# Nanobody design against 5-hydroxyisourate hydrolase

Target, 5-hydroxyisourate hydrolase from Clupeocephala: MLTGKADLSTPLRQIMAAAASSPLTTHVLNTGDGIPAAKMAVSLHRLDSELMIWNMLSIGTTNEDGRCPGLISREAFISGMYKLRFETGSYWESLGQTSFHPYVEVVFTISSPEQRFHLPLLMSRFSYSTYRGS

Starting nanobody (numbered sequentially, not by an antibody scheme): QVQLVESGGGVVQPGRSLRLSCAASGFTSSILYDGWYRQAPGKQRELVASIIIEDGDINYADSVKGRFTISRDNSKNTMYLQMNSLKPEDTAVYYCATFTFDEEEFDSSFHWGQGTQVTVSS

Co-folded model of the target and the binder:
């Protein structure tokens, strides 16, 4: 059993450093309105290559900055094929608008899980773009 | 910390041209998205033109297509908005915005300039 003790003399910096060291992060921007996409559902999945099915590893929502902390722990982050699923259609519906894409999935392969990966999503009602930051 | 400084605004007659510049400084490595937004008095801010840096994908508002051109000088980390055939309806404060990736923080963020006034009047 792992019992971590946070250093109470620097708790905020330790919390922020742990979040910054997360192996996989995302950031969603609503480019049409020029704002972060808040309250968007995001889920992370990993492919079970024997069964050829996607196993959900986590689900969350983007915060007011368009970020979704805690997608996966370092311990759970292994080599494999992953996808991030962004519920973009529901996001636009909540704003009283429609989207061409009912959702967006970004599929990617991790060969070196010891590295860090940042995968933002820039989206509008009609298009999206993503890239890998390293 | 990223800072954006717009320049090139002014007062011009209809049919004339202006070129806006947006110089970015105080960043670490890469700009992912550049956009020009504008806000006329009493109206909501709207996207005018944008570019996704990696793909080179450019988008324009319908009201400016054919008249405005967004471009970028990567060596100067500066983006531009060439505004031709200006109309009184183009009168607004123009803001540049950029989405960046910061290698030191290993995170991205969205940044705004303070705006530059463009006035098109006879």
């Amino acid at each position: 059993m792992l019992t971590g003790k946070a250093d109470l003399s620097t708790p905020l910096r330790q919390i922020m450093a742990a979040a910054a060291s997360s192996p996989l992060t995302t950031h969603v921007l609503n480019t049409g309105d020029g704002i972060p996409a808040a309250k968007m559902a995001v889920s992370l999945h990993r492919l079970d290559s024997e069964l050829m099915i996607w196993n959900m590893l986590s689900i969350g929502t983007t915060n007011e900055d368009g970020r979704c902390p805690g997608l996966i722990s370092r311990e759970a982050f292994i080599s494999g094929m992953y996808k991030l699923r962004f519920e973009t259609g529901s996001y636009w519906e909540s704003l009283g608008q429609t989207s061409f894409h009912p959702y967006v999935e970004v599929v990617f392969t991790i060969s070196s899980p010891e590295q860090r990966f940042h995968l933002p999503l820039l989206m509008s009602r009609f298009s999206y773009s993503t890239y890998r930051g390293s | 910390q990223v800072q954006l400084v717009e320049s090139g605004g002014g007062v011009v007659q209809p049919g004339r041209s202006l070129r806006l510049s947006c110089a970015a400084s105080g960043f670490t490595s890469s700009i992912l998205y550049d956009g020009w937004y504008r806000q006329a008095p009493g109206k909501q801010r709207e996207l005018v033109a944008s570019i996704i840096i990696e793909d080179g994908d450019i988008n324009y508002a319908d009201s400016v297509k054919g008249r405005f051109t967004i471009s970028r000088d990567n060596s100067k980390n500066t983006m531009y908005l060439q505004m031709n055939s200006l109309k009184p309806e183009d009168t607004a404060v123009y803001y540049c915005a950029t989405f960046t990736f910061d290698e030191e923080e290993f995170d991205s963020s969205f940044h705004w300039g303070q705006g530059t006034q463009v006035t098109v009047s006879s």

All structures and binding changes here come from a model's prediction of each variant's interface, not from measurement.

## Trial 1: Y33->D + S109->D

With Y33->D in CDR1 and S109->D in CDR3, the nanobody is a far poorer predicted binder than the start. Binder Y33 rests against target T31 and L122, while aspartate keeps only L122. Position 109 merely grazes the target in either form. Trading a ring for a charge beside a leucine is a likely cost, though the mutations are not tested separately.

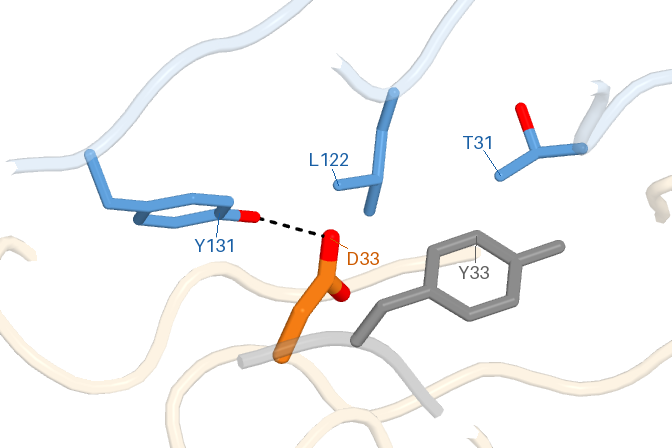
Y33->D near target T31, L122 and Y131, with the old side chain in gray, the new one in orange and target residues in blue. In every panel, a dashed line is a polar contact in that particular model; some don't hold up in repeat predictions, and the text doesn't count them.

## Trial 2: L32->G + D107->S + S108->G

Combining L32->G in CDR1 with D107->S + S108->G in CDR3 is predicted to be very damaging. In the starting binder, L32 lies against target Y131, D107 forms a salt bridge with target R67, and S108 hydrogen-bonds to target H27, R67 and H118. The variant cannot be placed reliably, perhaps because it gives up a hydrophobic side chain, a charge and a hydroxyl while making both loops more flexible.

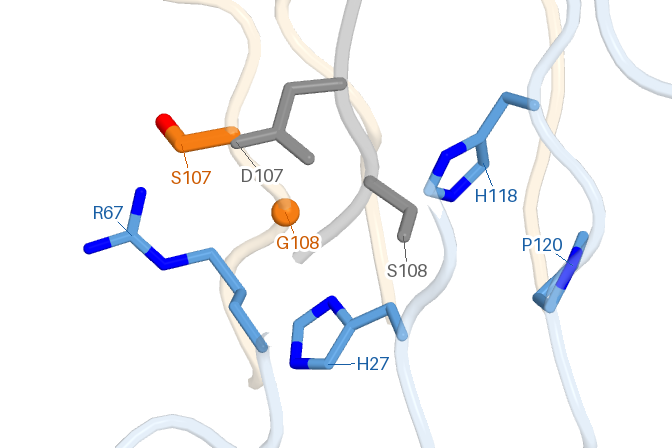
S108->G and D107->S beside target H27, R67, H118 and P120.

## Trial 3: F101->Q + F110->T

The CDR3 pair F101->Q + F110->T ranks far worse, and the start remains the running best. Binder F101 originally meets target H118 and G133, and binder F110 covers target L29 and G34. Polar replacements for both rings probably remove useful nonpolar surface, but the new complex is too uncertain to show their contacts.

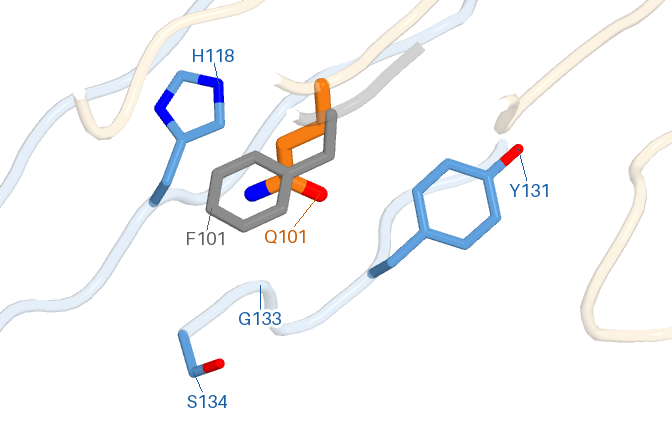
F101->Q with target H118, Y131, G133 and S134.

## Trial 4: S30->T + Y33->F + I52->V

With S30->T + Y33->F in CDR1 and I52->V in CDR2, the modelled interface improves greatly, and this variant becomes the running best. Binder T30 settles against target Y131, where serine had no steady partner. Binder F33 keeps target T31 and exchanges L122 for L29 and G34, a largely nonpolar patch that plausibly suits a ring without a hydroxyl. The smaller V52 touches target T31 instead of S129.

The framework contacts shift too. Binder Y37 moves its hydrogen bond from the backbone of target T31 to that of G34, and binder L47 gains target D33 and G34. Binder F99 and F110 lose target P120 and G34, respectively. Together this suggests a reseating of the nanobody, which cannot be credited to any one mutation.

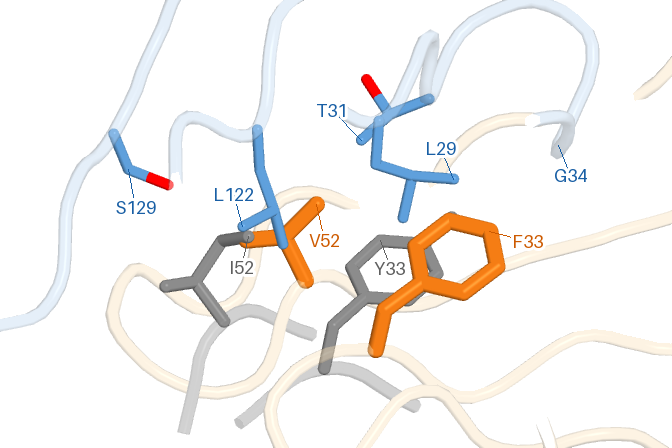
Y33->F and I52->V among target L29, T31, G34, L122 and S129.

## Trial 5: F33->V + S50->G + N59->D

F33->V in CDR1, together with S50->G + N59->D in CDR2, gives a much poorer predicted binder. No dependable pose emerges. Valine may be too short to span target L29, T31 and G34 as binder F33 does. Binder S50 and N59 only brush the target loop around T31, although added flexibility or charge there could also matter.

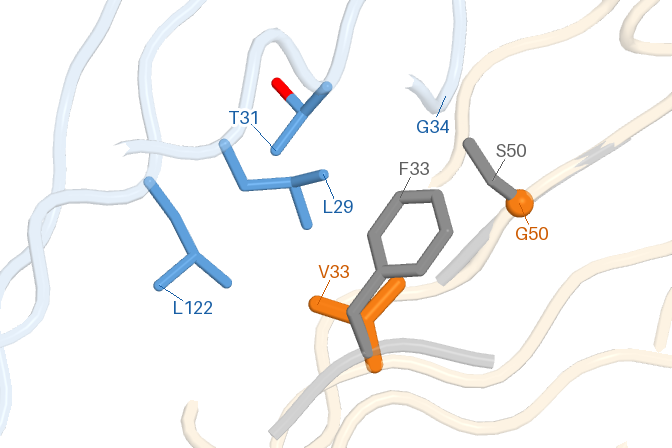
F33->V and S50->G laid onto the earlier design's pose, with target L29, T31, G34 and L122.

## Trial 6: F33->L + D55->L

After F33->L in CDR1 and D55->L in CDR2, the modelled interface deteriorates sharply. Binder L33 loses target L29 and G34 and sits against T31 and L122, as the original tyrosine did. Binder Y37 likewise returns to the backbone of target T31. Position 55 only skims target S129 before and after, so a reasonable inference is that position 33 needs the right shape as well as hydrophobicity.

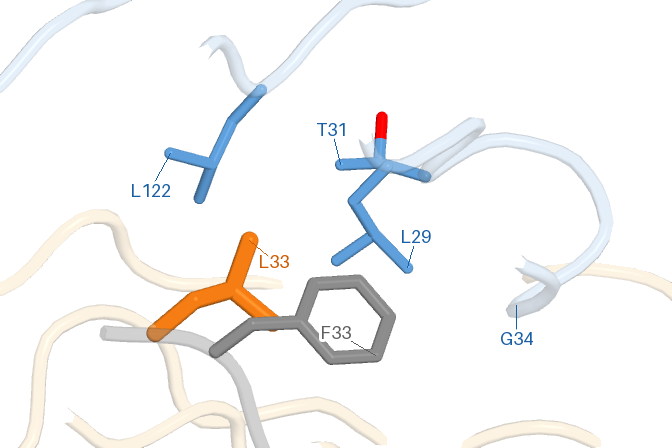
F33->L beside target L29, T31, G34 and L122.

## Trial 7: N59->G + F110->Y

The variant carrying N59->G in CDR2 and F110->Y in CDR3 ranks far worse than the running best. Binder Y110 keeps the phenylalanine's contacts with target L29 and P36, adds I35, and hydrogen-bonds to the target backbone at G34 and I35. Position 59 loses only a light touch on target T31 and G32. These contacts do not explain the result, and extra hydrogen bonds evidently do not guarantee a better prediction.

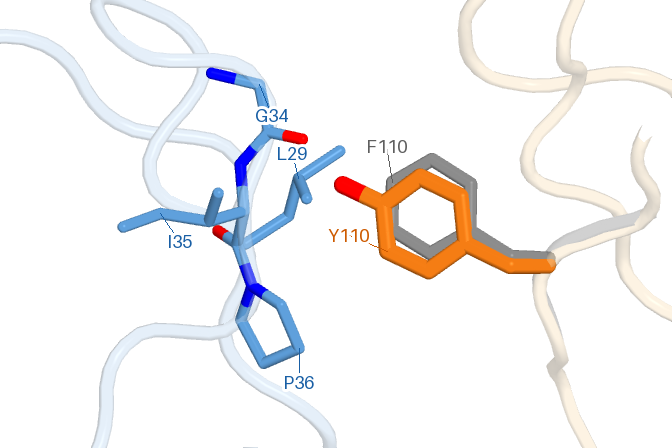
F110->Y with target L29, G34, I35 and P36.

## Trial 8: V52->S + F101->S

Introducing two serines, V52->S in CDR2 and F101->S in CDR3, is predicted to be damaging. Binder S52 hardly reaches target T31, where valine rested. Binder S101 keeps target Y131 but loses H118 and G133, and nearby binder F106 loses target F117, H118 and G133. New hydrogen bonds from binder T30 and E103 to target Y131 apparently do not make up for the lost packing.

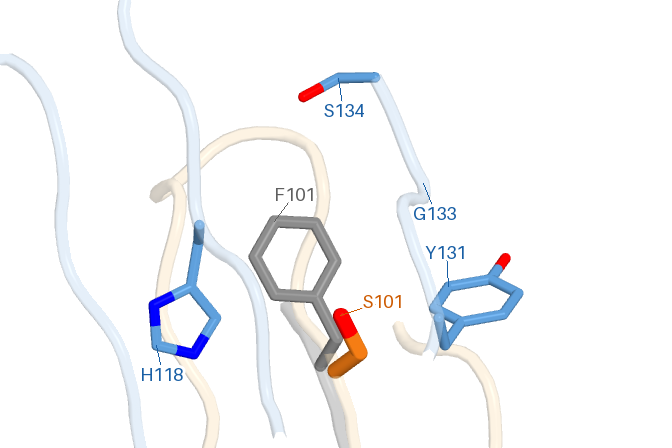
F101->S near target H118, Y131, G133 and S134.

## Trial 9: F106->V + S108->T

F106->V + S108->T, both in CDR3, yields a better predicted binder and is carried forward as the running best. Binder V106 gives up the ring's contacts with target G133 and S134, stays against R116, F117 and H118, and adds a backbone hydrogen bond to R116. Binder T108 preserves the serine's hydrogen bonds, adds one from its backbone to target H118, and nestles against H118 and P120.

Threonine offers a methyl group without sacrificing the hydroxyl, and both new residues are beta-branched, which may favor an extended backbone alongside the target strand. Elsewhere, binder F101 gains target P120, binder T30 and E103 hydrogen-bond to target Y131, and binder F110 loses target P36. The gain belongs to the pair, since neither mutation is tried alone.

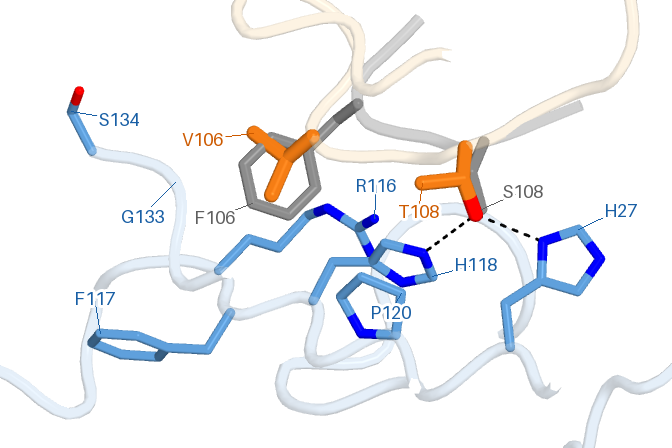
S108->T and F106->V with target H27, R116, F117, H118, P120, G133 and S134.

## Trial 10: D55->K + E103->D

D55->K in CDR2 with E103->D in CDR3 is predicted to be tolerated, ranking about the same, so the running best is unchanged. Binder K55 hydrogen-bonds to target S127 and touches S129, where aspartate had no steady contact. The shorter D103 keeps a hydrogen bond to the backbone of target S134 but loses glutamate's other bonds to S134 and Y131. The effects may cancel, or both may be small.

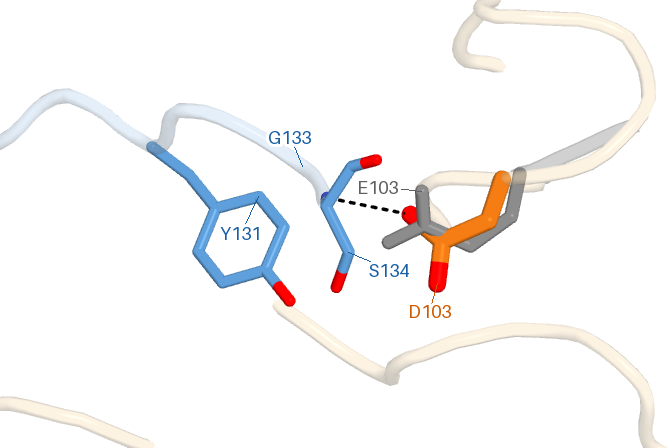
E103->D beside target Y131, G133 and S134.

## Trial 11: L32->D + N59->I + F101->Y

One mutation in each CDR, L32->D + N59->I + F101->Y, leaves the design ranking far worse. Its pose is uncertain, so only the old contacts offer clues. Aspartate brings a charge to where binder L32 meets target L122 and Y131. Isoleucine cannot reproduce the hydrogen bond from binder N59 to the backbone of target G32. Tyrosine adds a hydroxyl to a ring lying among target H118, P120, Y131 and G133. Any of these could contribute.

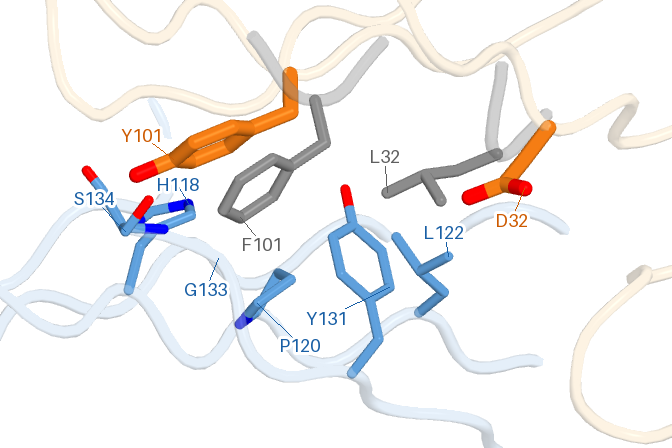
F101->Y and L32->D among target H118, P120, L122, Y131, G133 and S134.

## Trial 12: D57->G + F99->L

With D57->G in CDR2 and F99->L in CDR3, the modelled interface deteriorates severely. Glycine removes the hydrogen bond to target S127. Binder L99 retains target L29 and L122 but no longer reaches H27. Binder F33 also slips from target L29 to L122, and binder Y37 again bonds to the backbone of target T31. The F99 ring, the D57 bond or both may help hold the seating gained in trial 4.

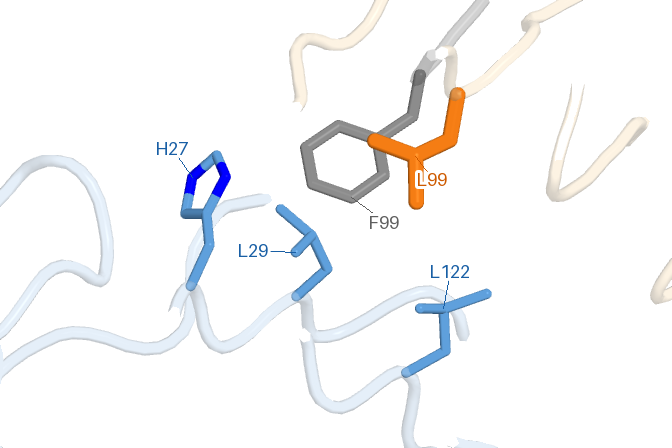
F99->L with target H27, L29 and L122.

## Trial 13: T30->W + F33->W + D57->S

T30->W + F33->W in CDR1, joined by D57->S in CDR2, makes a poorer predicted binder. Binder W33 adds target G34 and L122 to its contacts with L29 and T31. However, binder W30 loses target Y131, and binder S57 loses target S127. Binder L47, V52 and F101 each shed some packing as well, suggesting that the added bulk disturbs the surrounding fit.

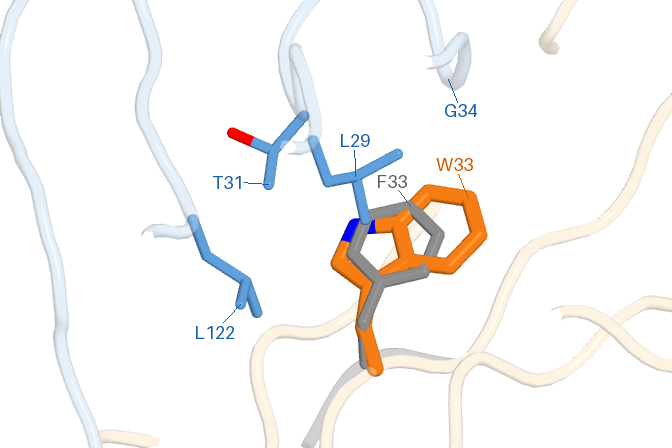
F33->W near target L29, T31, G34 and L122.

## Trial 14: L32->P + F33->P + D107->R

The combination of L32->P + F33->P in CDR1 and D107->R in CDR3 is predicted to be highly damaging. The model finds no convincing placement. Consecutive prolines could distort the stretch that covers target L29, T31, L122 and Y131. Binder D107 pairs with target R67 and hydrogen-bonds to target H118, so arginine would probably turn an attraction into a repulsion.

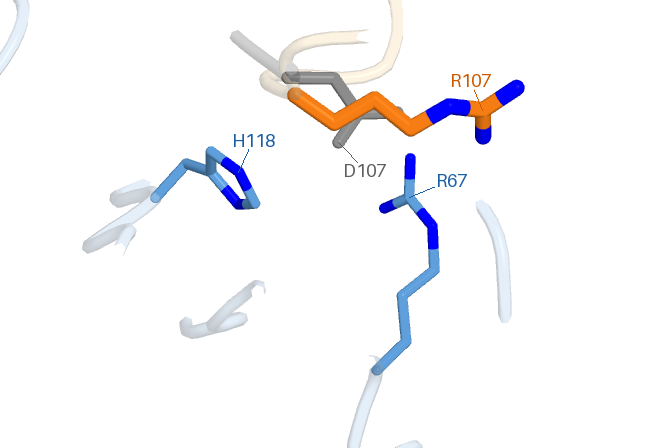
D107->R laid onto the earlier design's pose, beside target R67 and H118.

## Trial 15: L32->D + T108->V

L32->D in CDR1 plus T108->V in CDR3 ranks far worse than the running best. The variant has no trustworthy pose. Valine resembles threonine in shape but lacks the hydroxyl that bonds to target H27 and H118. That loss may matter, but L32->D, also present in trial 11, could account for the result by placing a charge beside target L122 and Y131.

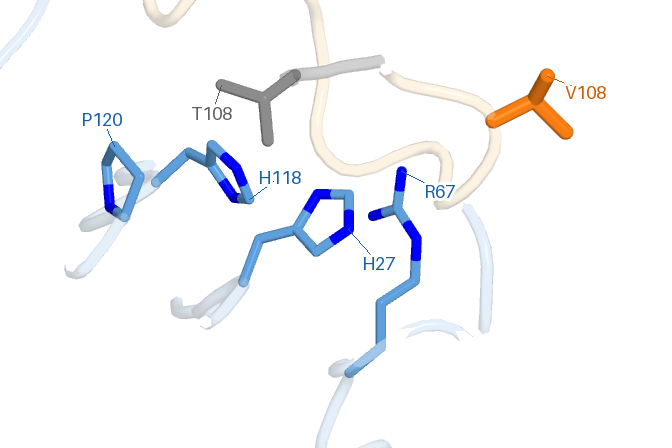
T108->V laid onto the earlier design's pose, with target H27, R67, H118 and P120.

## Trial 16: L32->I + V52->L + V106->E

Changing all three CDRs with L32->I + V52->L + V106->E produces a far poorer predicted binder. Binder I32 keeps target Y131 but loses L122, and binder L52 meets target S129 instead of T31. Binder E106 retains the backbone bond to target R116 and gains a salt bridge with R132, but loses valine's packing against R116, F117 and H118. Binder F33 and Y37 also revert toward the starting contacts. The new charge pair seems unable to offset these changes.

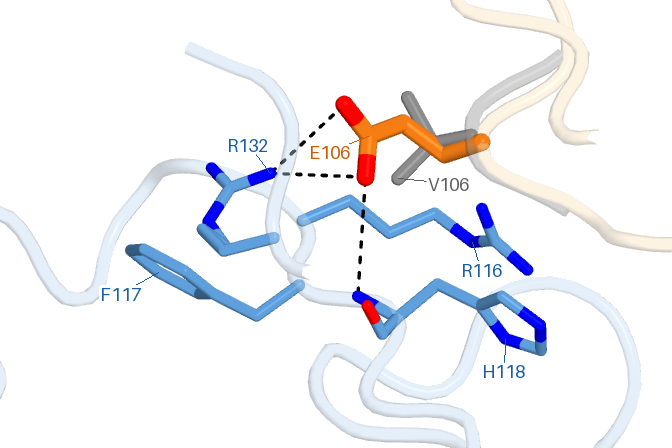
V106->E with target R116, F117, H118 and R132.

## The final design

The best design overall comes from trial 9 and carries S30->T + Y33->F + I52->V + F106->V + S108->T. It ranks far better than the start, and its interface is predicted with confidence.

Final sequence: QVQLVESGGGVVQPGRSLRLSCAASGFTSTILFDGWYRQAPGKQRELVASIVIEDGDINYADSVKGRFTISRDNSKNTMYLQMNSLKPEDTAVYYCATFTFDEEEVDTSFHWGQGTQVTVSS

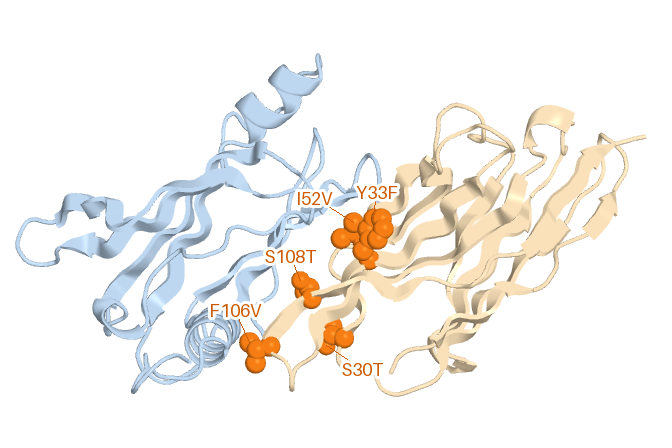
The whole final complex, with the target in pale blue, the binder in pale orange and side chains that differ from the start as orange spheres.

## What the predictions favor

Every trial combines mutations, so preferences at single positions are inferences. At the nonpolar target surface around L29, P120, L122 and Y131, the predictions favor leucine at binder position 32 and phenylalanine at 33, 99, 101 and 110. Compact beta-branched binder residues complete the packing, with T30 on target Y131, V52 on target T31, and V106 on target R116 to H118.

The favored polar contacts are an acidic residue at binder position 107 facing target R67, and threonine at 108 offering a hydroxyl to target H27 and H118. Binder Y37, D57 and N59 add hydrogen bonds to target G34, S127 and G32, respectively. Binder positions 55 and 103 appear more permissive, at least when changed together.

The predictions argue against charge or proline at binder positions 32 and 33, smaller or more polar replacements for the four phenylalanines, tryptophans in CDR1, and charge reversal at 107. They tend to favor a close hydrophobic fit over an extra hydrogen bond or salt bridge gained at its expense.